# A minibinder against a Gemmatimonadota coiled coil

The target was a coiled coil domain-containing protein from Gemmatimonadota.

Target sequence: MDWKAKFQDVLTDLERERDELRVRMHLAKAEARDELAKLDEKLDELRFRAGAARTEAKSAMGEIGEAAGRLADEIREGYDRVRKTL

Starting design: SDEERVIERRIRKLRERLRELERMMEEGAPIEEQMRFARRAIAIARELMRRIKNTSDPEFAEELEIIGDGLLFKLNVIRIYLDERARRERRNR

Backbone model:
């Protein structure tokens, strides 16, 4: 199984959702725009960890996976909250 | 030692769980079943990592930590991937 490709697929899907929400944002309340901006920072961190997984020694991989899981969960939950305000 | 034998057996079983999860994905088992299986396997991997870190033989721990870390990474990537697929399918209905 190509694990890096699976990781990249998740990033691609989340980035598409971010772009969709950004298009709708000009109609949103300030609170929703602020939350989306904070989620952009979490998505940037997730992208960084996906790149690190490509180059890291095997001994760091478990920590990368666990951190990625937490970030993905936070981003998805955040996007769900933002979507509910639109 | 007895602890070392237990840890080695649990690593073998964790590898078997990963292979079964990969088969479930290939065969198109219901995604909720795949997700439950992945989450259970992750819980087992986390407990195994705690046991490895608490072993009294640091050389034994270092080698098994690398193996367990790799398995935990793969299981996390699968769980993240499955969760996103399930969420995406819900949105597209």
């Amino acid at each position: 199984m190509d694990w890096k490709a699976k990781f990249q697929d998740v990033l691609t899907d989340l980035e598409r959702e971010r772009d969709e929400l950004r298009v709708r944002m000009h109609l949103a309340k300030a609170e929703a725009r602020d939350e989306l901006a904070k989620l952009d920072e979490k998505l940037d961190e997730l992208r960084f960890r996906a790149g690190a997984a490509r180059t890291e020694a095997k001994s760091a991989m478990g920590e990368i996976g666990e951190a990625a899981g937490r970030l993905a969960d936070e981003i998805r939950e955040g996007y769900d909250r933002v979507r509910k305000t639109l | 030692s007895d602890e070392e034998r237990v840890i080695e057996r649990r690593i073998r079983k964790l590898r078997e769980r990963l292979r079964e999860l990969e088969r479930m994905m290939e065969e198109g088992a219901p995604i909720e079943e795949q997700m439950r299986f992945a989450r259970r396997a992750i819980a087992i991997a986390r407990e195994l990592m705690r046991r490895i870190k608490n072993t009294s033989d640091p050389e034994f721990a270092e080698e098994l930590e690398i193996i367990g870390d790799g398995l935990l990474f793969k299981l996390n990537v699968i769980r993240i991937y499955l969760d996103e697929r399930a969420r995406r399918e819900r949105r597209n209905r």

All structures and binding effects described here were predicted by computation, and none was measured.

## Target Trp3 and the charged surface

Let's begin with Lys74Met, in the binder's third helix, where lysine lay against target Trp3. The variant came out far behind in the prediction, so the starting design remained the template, our best design so far. It could not be placed reliably on the target, which leaves the cause uncertain.

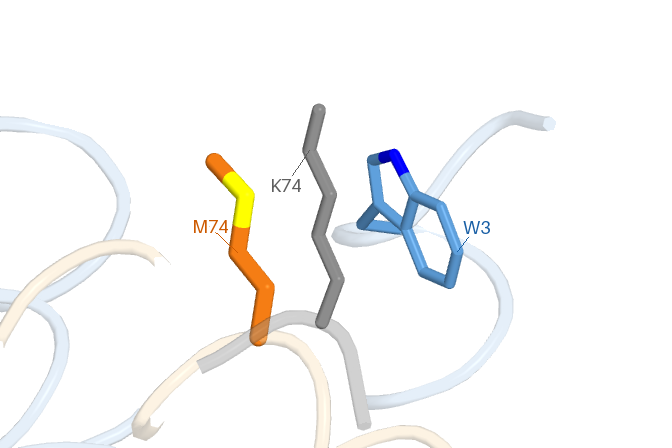
Lys74Met overlaid on the template's pose near Trp3, with the old side chain gray, the new one orange and target residues blue. In every panel, a dashed line is a polar contact in that particular model; the description keeps to bonds found in a majority of the models.

Further along that helix came Arg87Met. The arginine formed salt bridges with target Glu17 and Asp80 and rested on Arg76, close to the like charge of Arg83. Computed binding went down. Methionine kept only the Arg76 contact, and its packing probably did not repay the lost salt bridges.

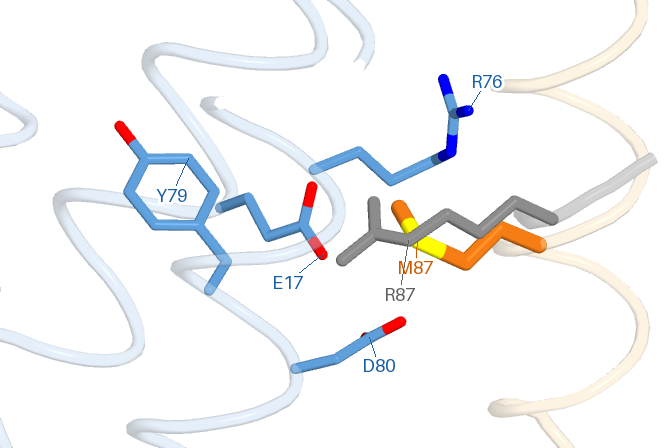
Arg87Met with target Glu17, Arg76, Tyr79 and Asp80.

What about Arg79Lys? Here the binder's arginine paired with target Asp73, close to target Arg76. The calculation disfavored the substitution. Lysine kept the charge but held no lasting contact, suggesting that arginine's reach and broad guanidinium group mattered.

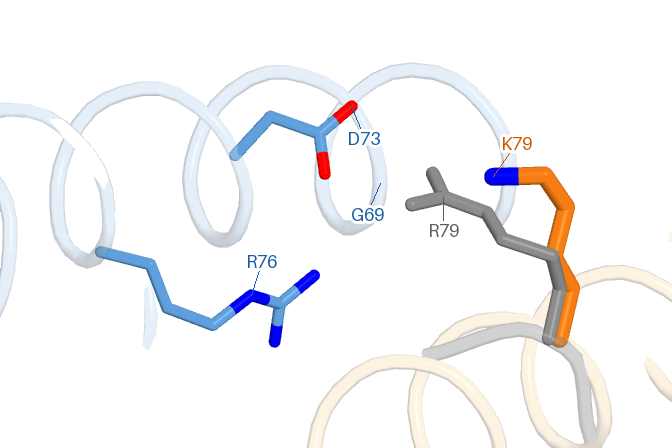
Arg79Lys with target Gly69, Asp73 and Arg76.

Met35Lys/Arg87Met combined a second-helix position that had no persistent target contact with the arginine that bridged Glu17 and Asp80. This variant was predicted to bind more weakly. Lys35 found no partner, and Met87 again touched only target Arg76, so the missing salt bridges were the likely cause.

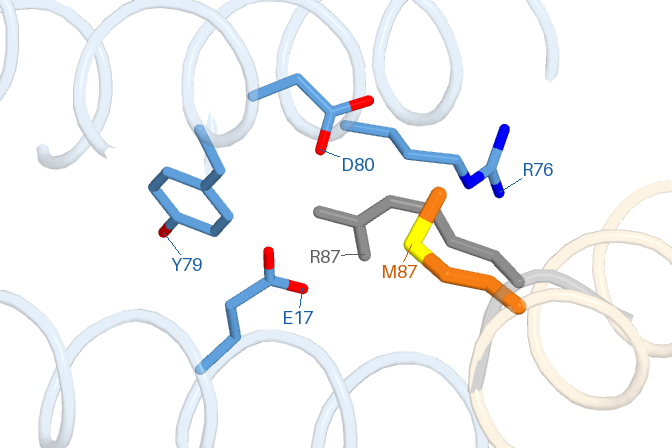
Arg87Met with target Glu17, Arg76, Tyr79 and Asp80.

## Along the binder's third helix

With Ile80Leu we turn to a hydrophobic contact, where isoleucine nestled against target Val10, Ala68 and Gly69. The substitution was predicted to be deleterious. Leucine touched the same residues, so the contacts don't explain the result, though its different branching may have fitted less well.

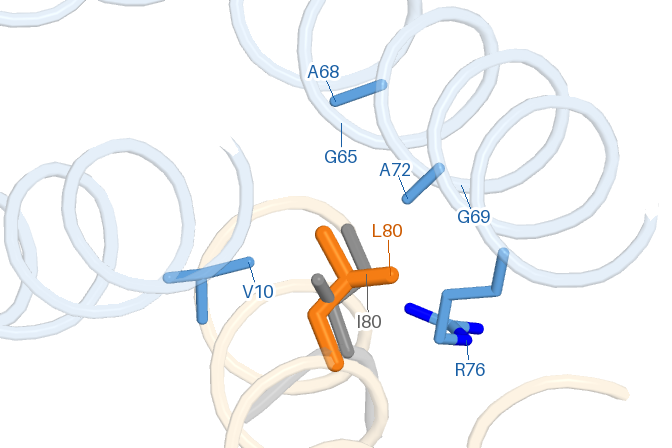
Ile80Leu with target Val10, Gly65, Ala68, Gly69 and Ala72.

Arg87Glu reversed the charge of the residue that paired with target Glu17 and Asp80. It came out behind in the prediction. Glutamate now sat near Asp80, presumably trading attraction for repulsion, and binder Asp83 lost its salt bridge to target Arg76, although binder Glu84 gained one.

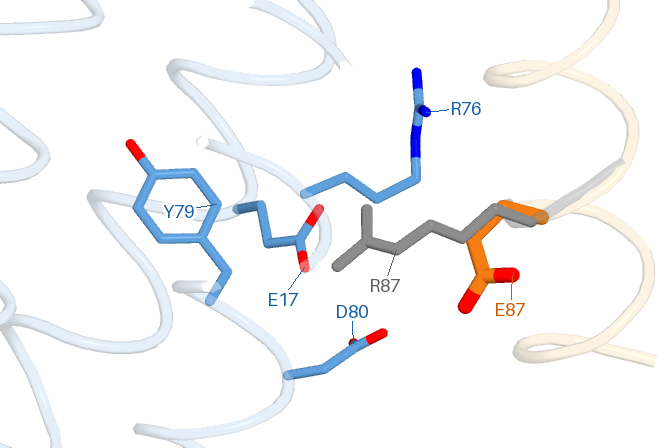
Arg87Glu with target Glu17, Arg76, Tyr79 and Asp80.

Phe73Ile replaced an aromatic ring that lay against target Ala53 and Met61. Computed binding went down sharply. No dependable arrangement of the complex emerged, so we can only infer that a smaller, branched side chain failed to cover the surface the ring had occupied.

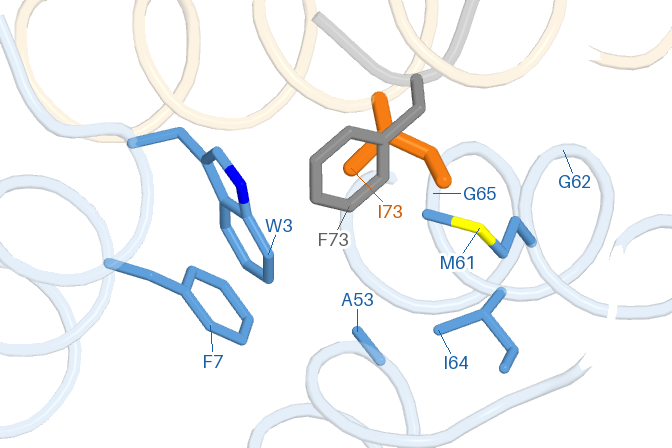
Phe73Ile with target Trp3, Phe7, Ala53, Met61 and Gly65.

## The target backbone at Gly62 and the flanks

One helical turn earlier was Asp69Ser, where the binder's aspartate touched target Gly62. The calculation favored this variant, and it became the template. Serine packed against Ser59 and hydrogen-bonded to the target backbone at Ser59, Met61 and Gly62, while its own backbone also bonded to Gly62. A small hydroxyl probably suited this spot because it could approach closely and donate a hydrogen bond, which a charged carboxylate cannot.

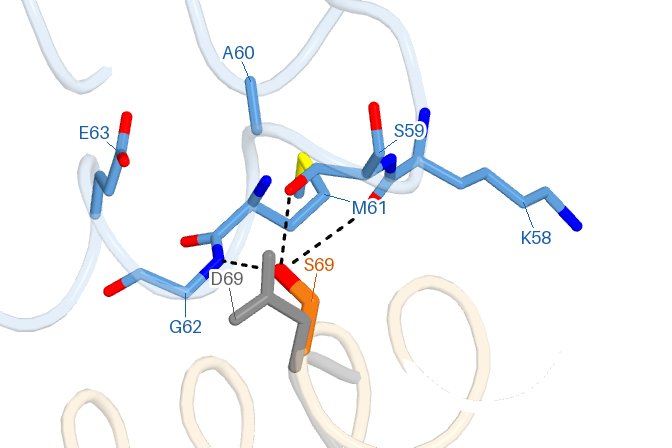
Asp69Ser with the target stretch from Lys58 to Glu63.

Over in the binder's first helix, Glu22Asn changed a residue that only grazed target Met1 and Trp3. The prediction put it far behind the Ser69 template. Its position on the target was uncertain, and such faint contacts don't account for so large an effect.

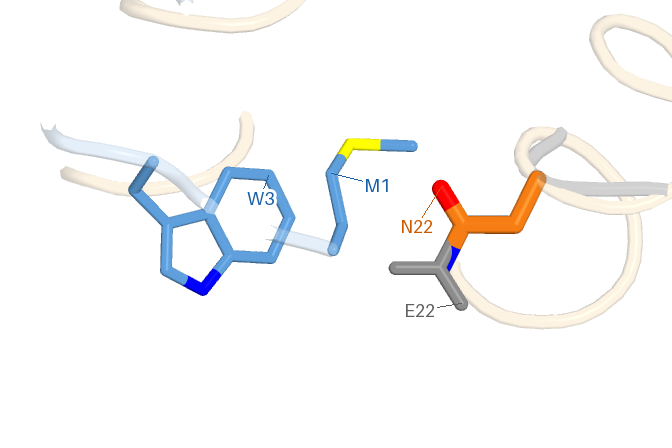
Glu22Asn overlaid on the template's pose near target Met1 and Trp3.

Arg87Phe returned to the arginine that still bridged target Glu17 and Asp80 and leaned on Arg76. This substitution was predicted to be neutral, and the template stayed. The ring packed against Arg76 and Asp80, while binder Tyr81 picked up target Asp9 and binder Arg91 picked up Arg83. Broader packing may have offset the lost salt bridges in a way methionine had not, although the templates differed.

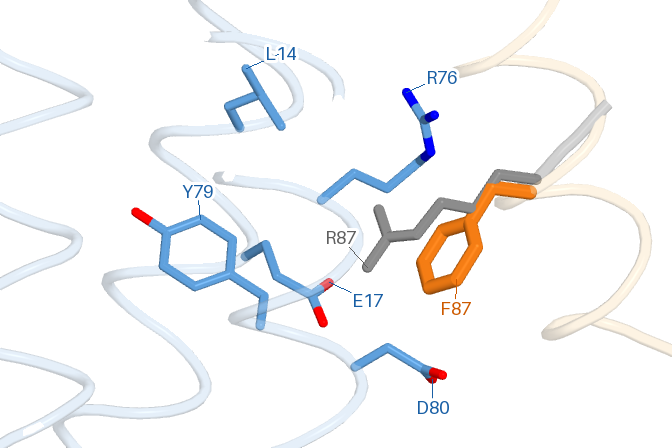
Arg87Phe with target Leu14, Glu17, Arg76, Tyr79 and Asp80.

## The hydrophobic center and its edge

Now consider Ile80Met. In this template, isoleucine touched target Val10, Ala68, Gly69 and Ala72. The variant was predicted to bind more tightly and was carried forward. Methionine retained those partners and also reached Phe7, though binder Tyr81 lost touch with Val10. Since leucine had not helped, the likely advantage was the reach of a long, flexible chain rather than hydrophobicity alone.

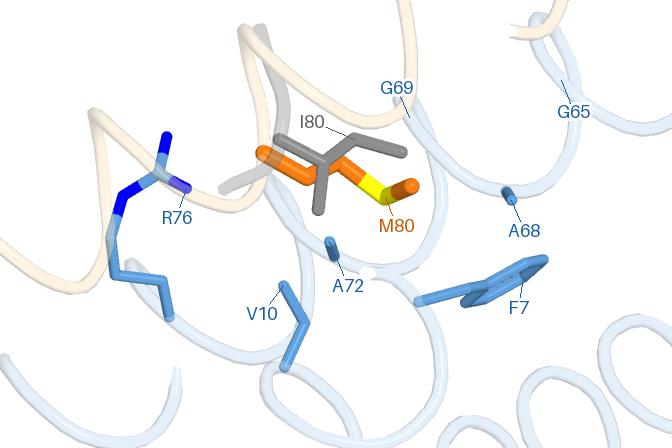
Ile80Met with target Phe7, Val10, Ala68, Gly69 and Ala72.

Ile66Asp/Gly70Gln altered the positions flanking binder Ser69. The isoleucine lay against target Lys58 and Ser59, while the glycine had no regular partner. Computed binding went up, and both substitutions entered the template. Asp66 contacted Lys58 and hydrogen-bonded to the Ser59 backbone, Gln70 packed against Lys58, and Ser69 gained a hydrogen bond to the Lys58 backbone. Polar groups plausibly suited this edge, and replacing glycine may have steadied the helix, but neither substitution was tested alone.

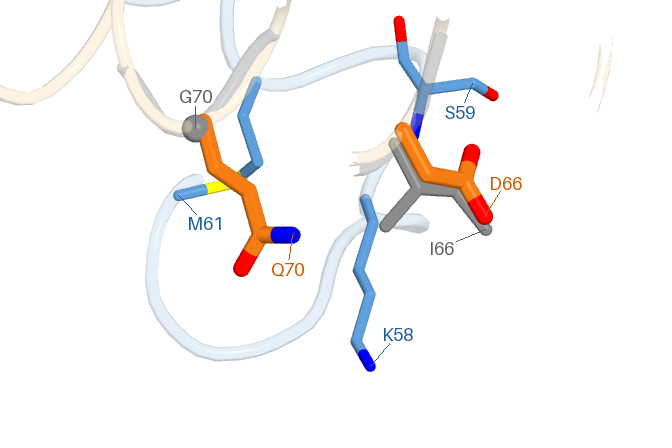
Ile66Asp/Gly70Gln with target Lys58, Ser59 and Met61.

Leu72His/Arg87Asp changed two distant sites on the third helix. Leucine covered target Gly62 and Glu66, and arginine engaged Glu17, Asp80 and Arg76. The calculation strongly disfavored the pair. The binder adopted a different pose, with neither new residue in sustained contact. Lost leucine packing and an acid introduced opposite acids could each have contributed, and we cannot separate them.

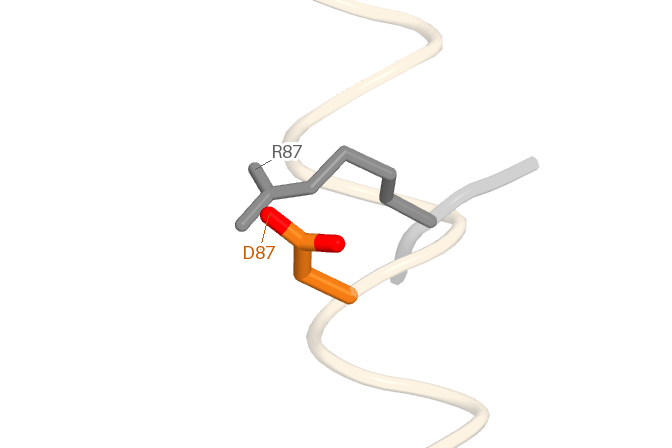
Arg87Asp, with the old binder overlaid on the new pose and no target residue near enough to draw.

## The target's acidic rim

Glu84Ser concerned a binder glutamate that touched target Leu14 and sat near the negative charges of Asp13 and Glu17. It was predicted to be beneficial and gave us a new template. Serine rested against Asp13, probably relieving the repulsion. Other contacts shifted too: binder Lys53 paired with target Glu63, and binder Phe73 gained Trp3 and Gly65, while Lys74 and Ile78 let go of Trp3.

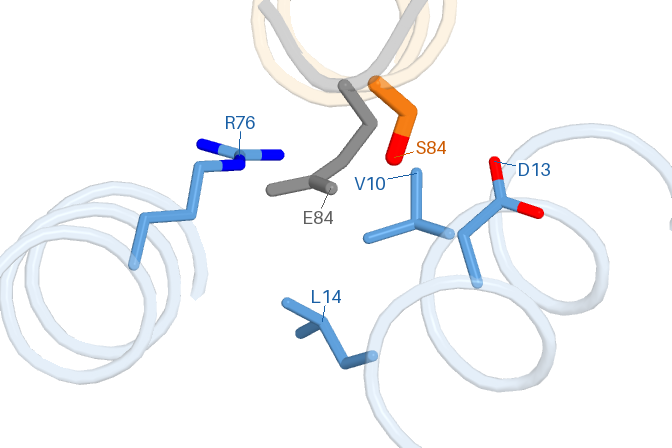
Glu84Ser with target Val10, Asp13, Leu14 and Arg76.

Near the binder's C-terminus, Arg91Gln replaced an arginine that formed a salt bridge with target Glu20. Computed binding was essentially unchanged, so arginine stayed. Glutamine merely brushed Glu17 and Arg83, suggesting that this peripheral salt bridge contributed little.

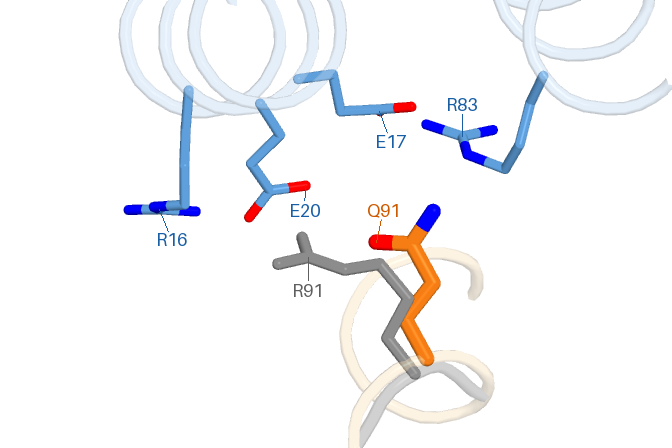
Arg91Gln with target Arg16, Glu17, Glu20 and Arg83.

Asp83Arg reversed a binder charge that paired with target Arg76 but lay close to Asp73. The variant came out level in the prediction and was not kept. Arginine paired with Asp73 and packed against the like-charged Arg76, apparently exchanging one mix of attraction and repulsion for another.

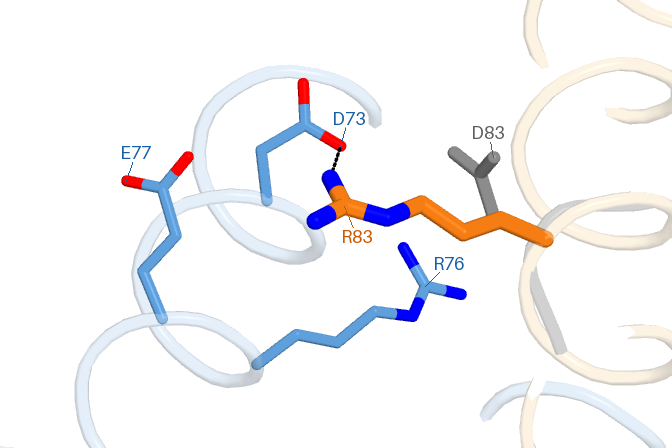
Asp83Arg with target Asp73, Arg76 and Glu77.

## What this target wants

The best design overall was the Ser84 template, carrying Ile66Asp/Asp69Ser/Gly70Gln/Ile80Met/Glu84Ser. It came out far ahead of the starting design in the prediction, with a confidently modelled interface.

Final design: SDEERVIERRIRKLRERLRELERMMEEGAPIEEQMRFARRAIAIARELMRRIKNTSDPEFAEELEDIGSQLLFKLNVIRMYLDSRARRERRNR

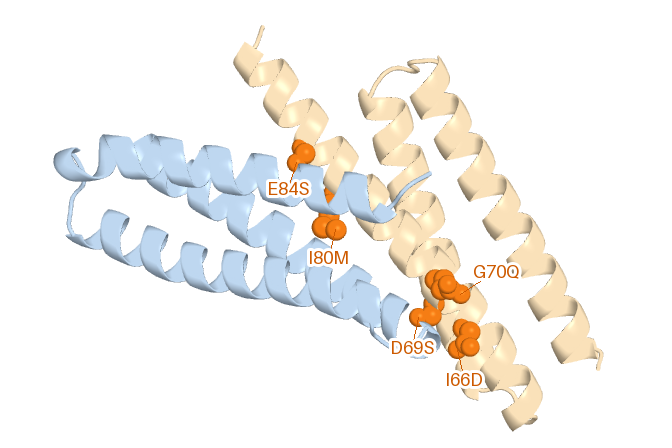
The final complex, with the target pale blue, the binder pale orange and the side chains that differ from the start as orange spheres.

So what did the predictions favor? The binder's third helix carried most of the interface. At its center, they favored aromatic Phe73 against target Trp3, Phe7, Ala53 and Met61, and long, flexible Met80 reaching from Ala68 and Ala72 to Phe7 and Val10. Binder Leu72, Asn76 and Val77 added contacts but were never varied alone.

Against the target backbone from Lys58 to Gly62, the calculation preferred a small hydroxyl at binder position 69, with Asp66 and Gln70 favored as a pair. Opposite the target's acids, it preferred a small, neutral residue at 84, arginine over lysine at 79, and arginine or phenylalanine at 87. Positions 83 and 91 tolerated the substitutions tried.

The predictions argued against acids at binder positions 84 and 87, methionine at 87, leucine at 80 and isoleucine at 73. They also favored leaving Lys74 and Glu22 alone, since the substitutions tried there were predicted to be very deleterious, for reasons the contacts left unclear.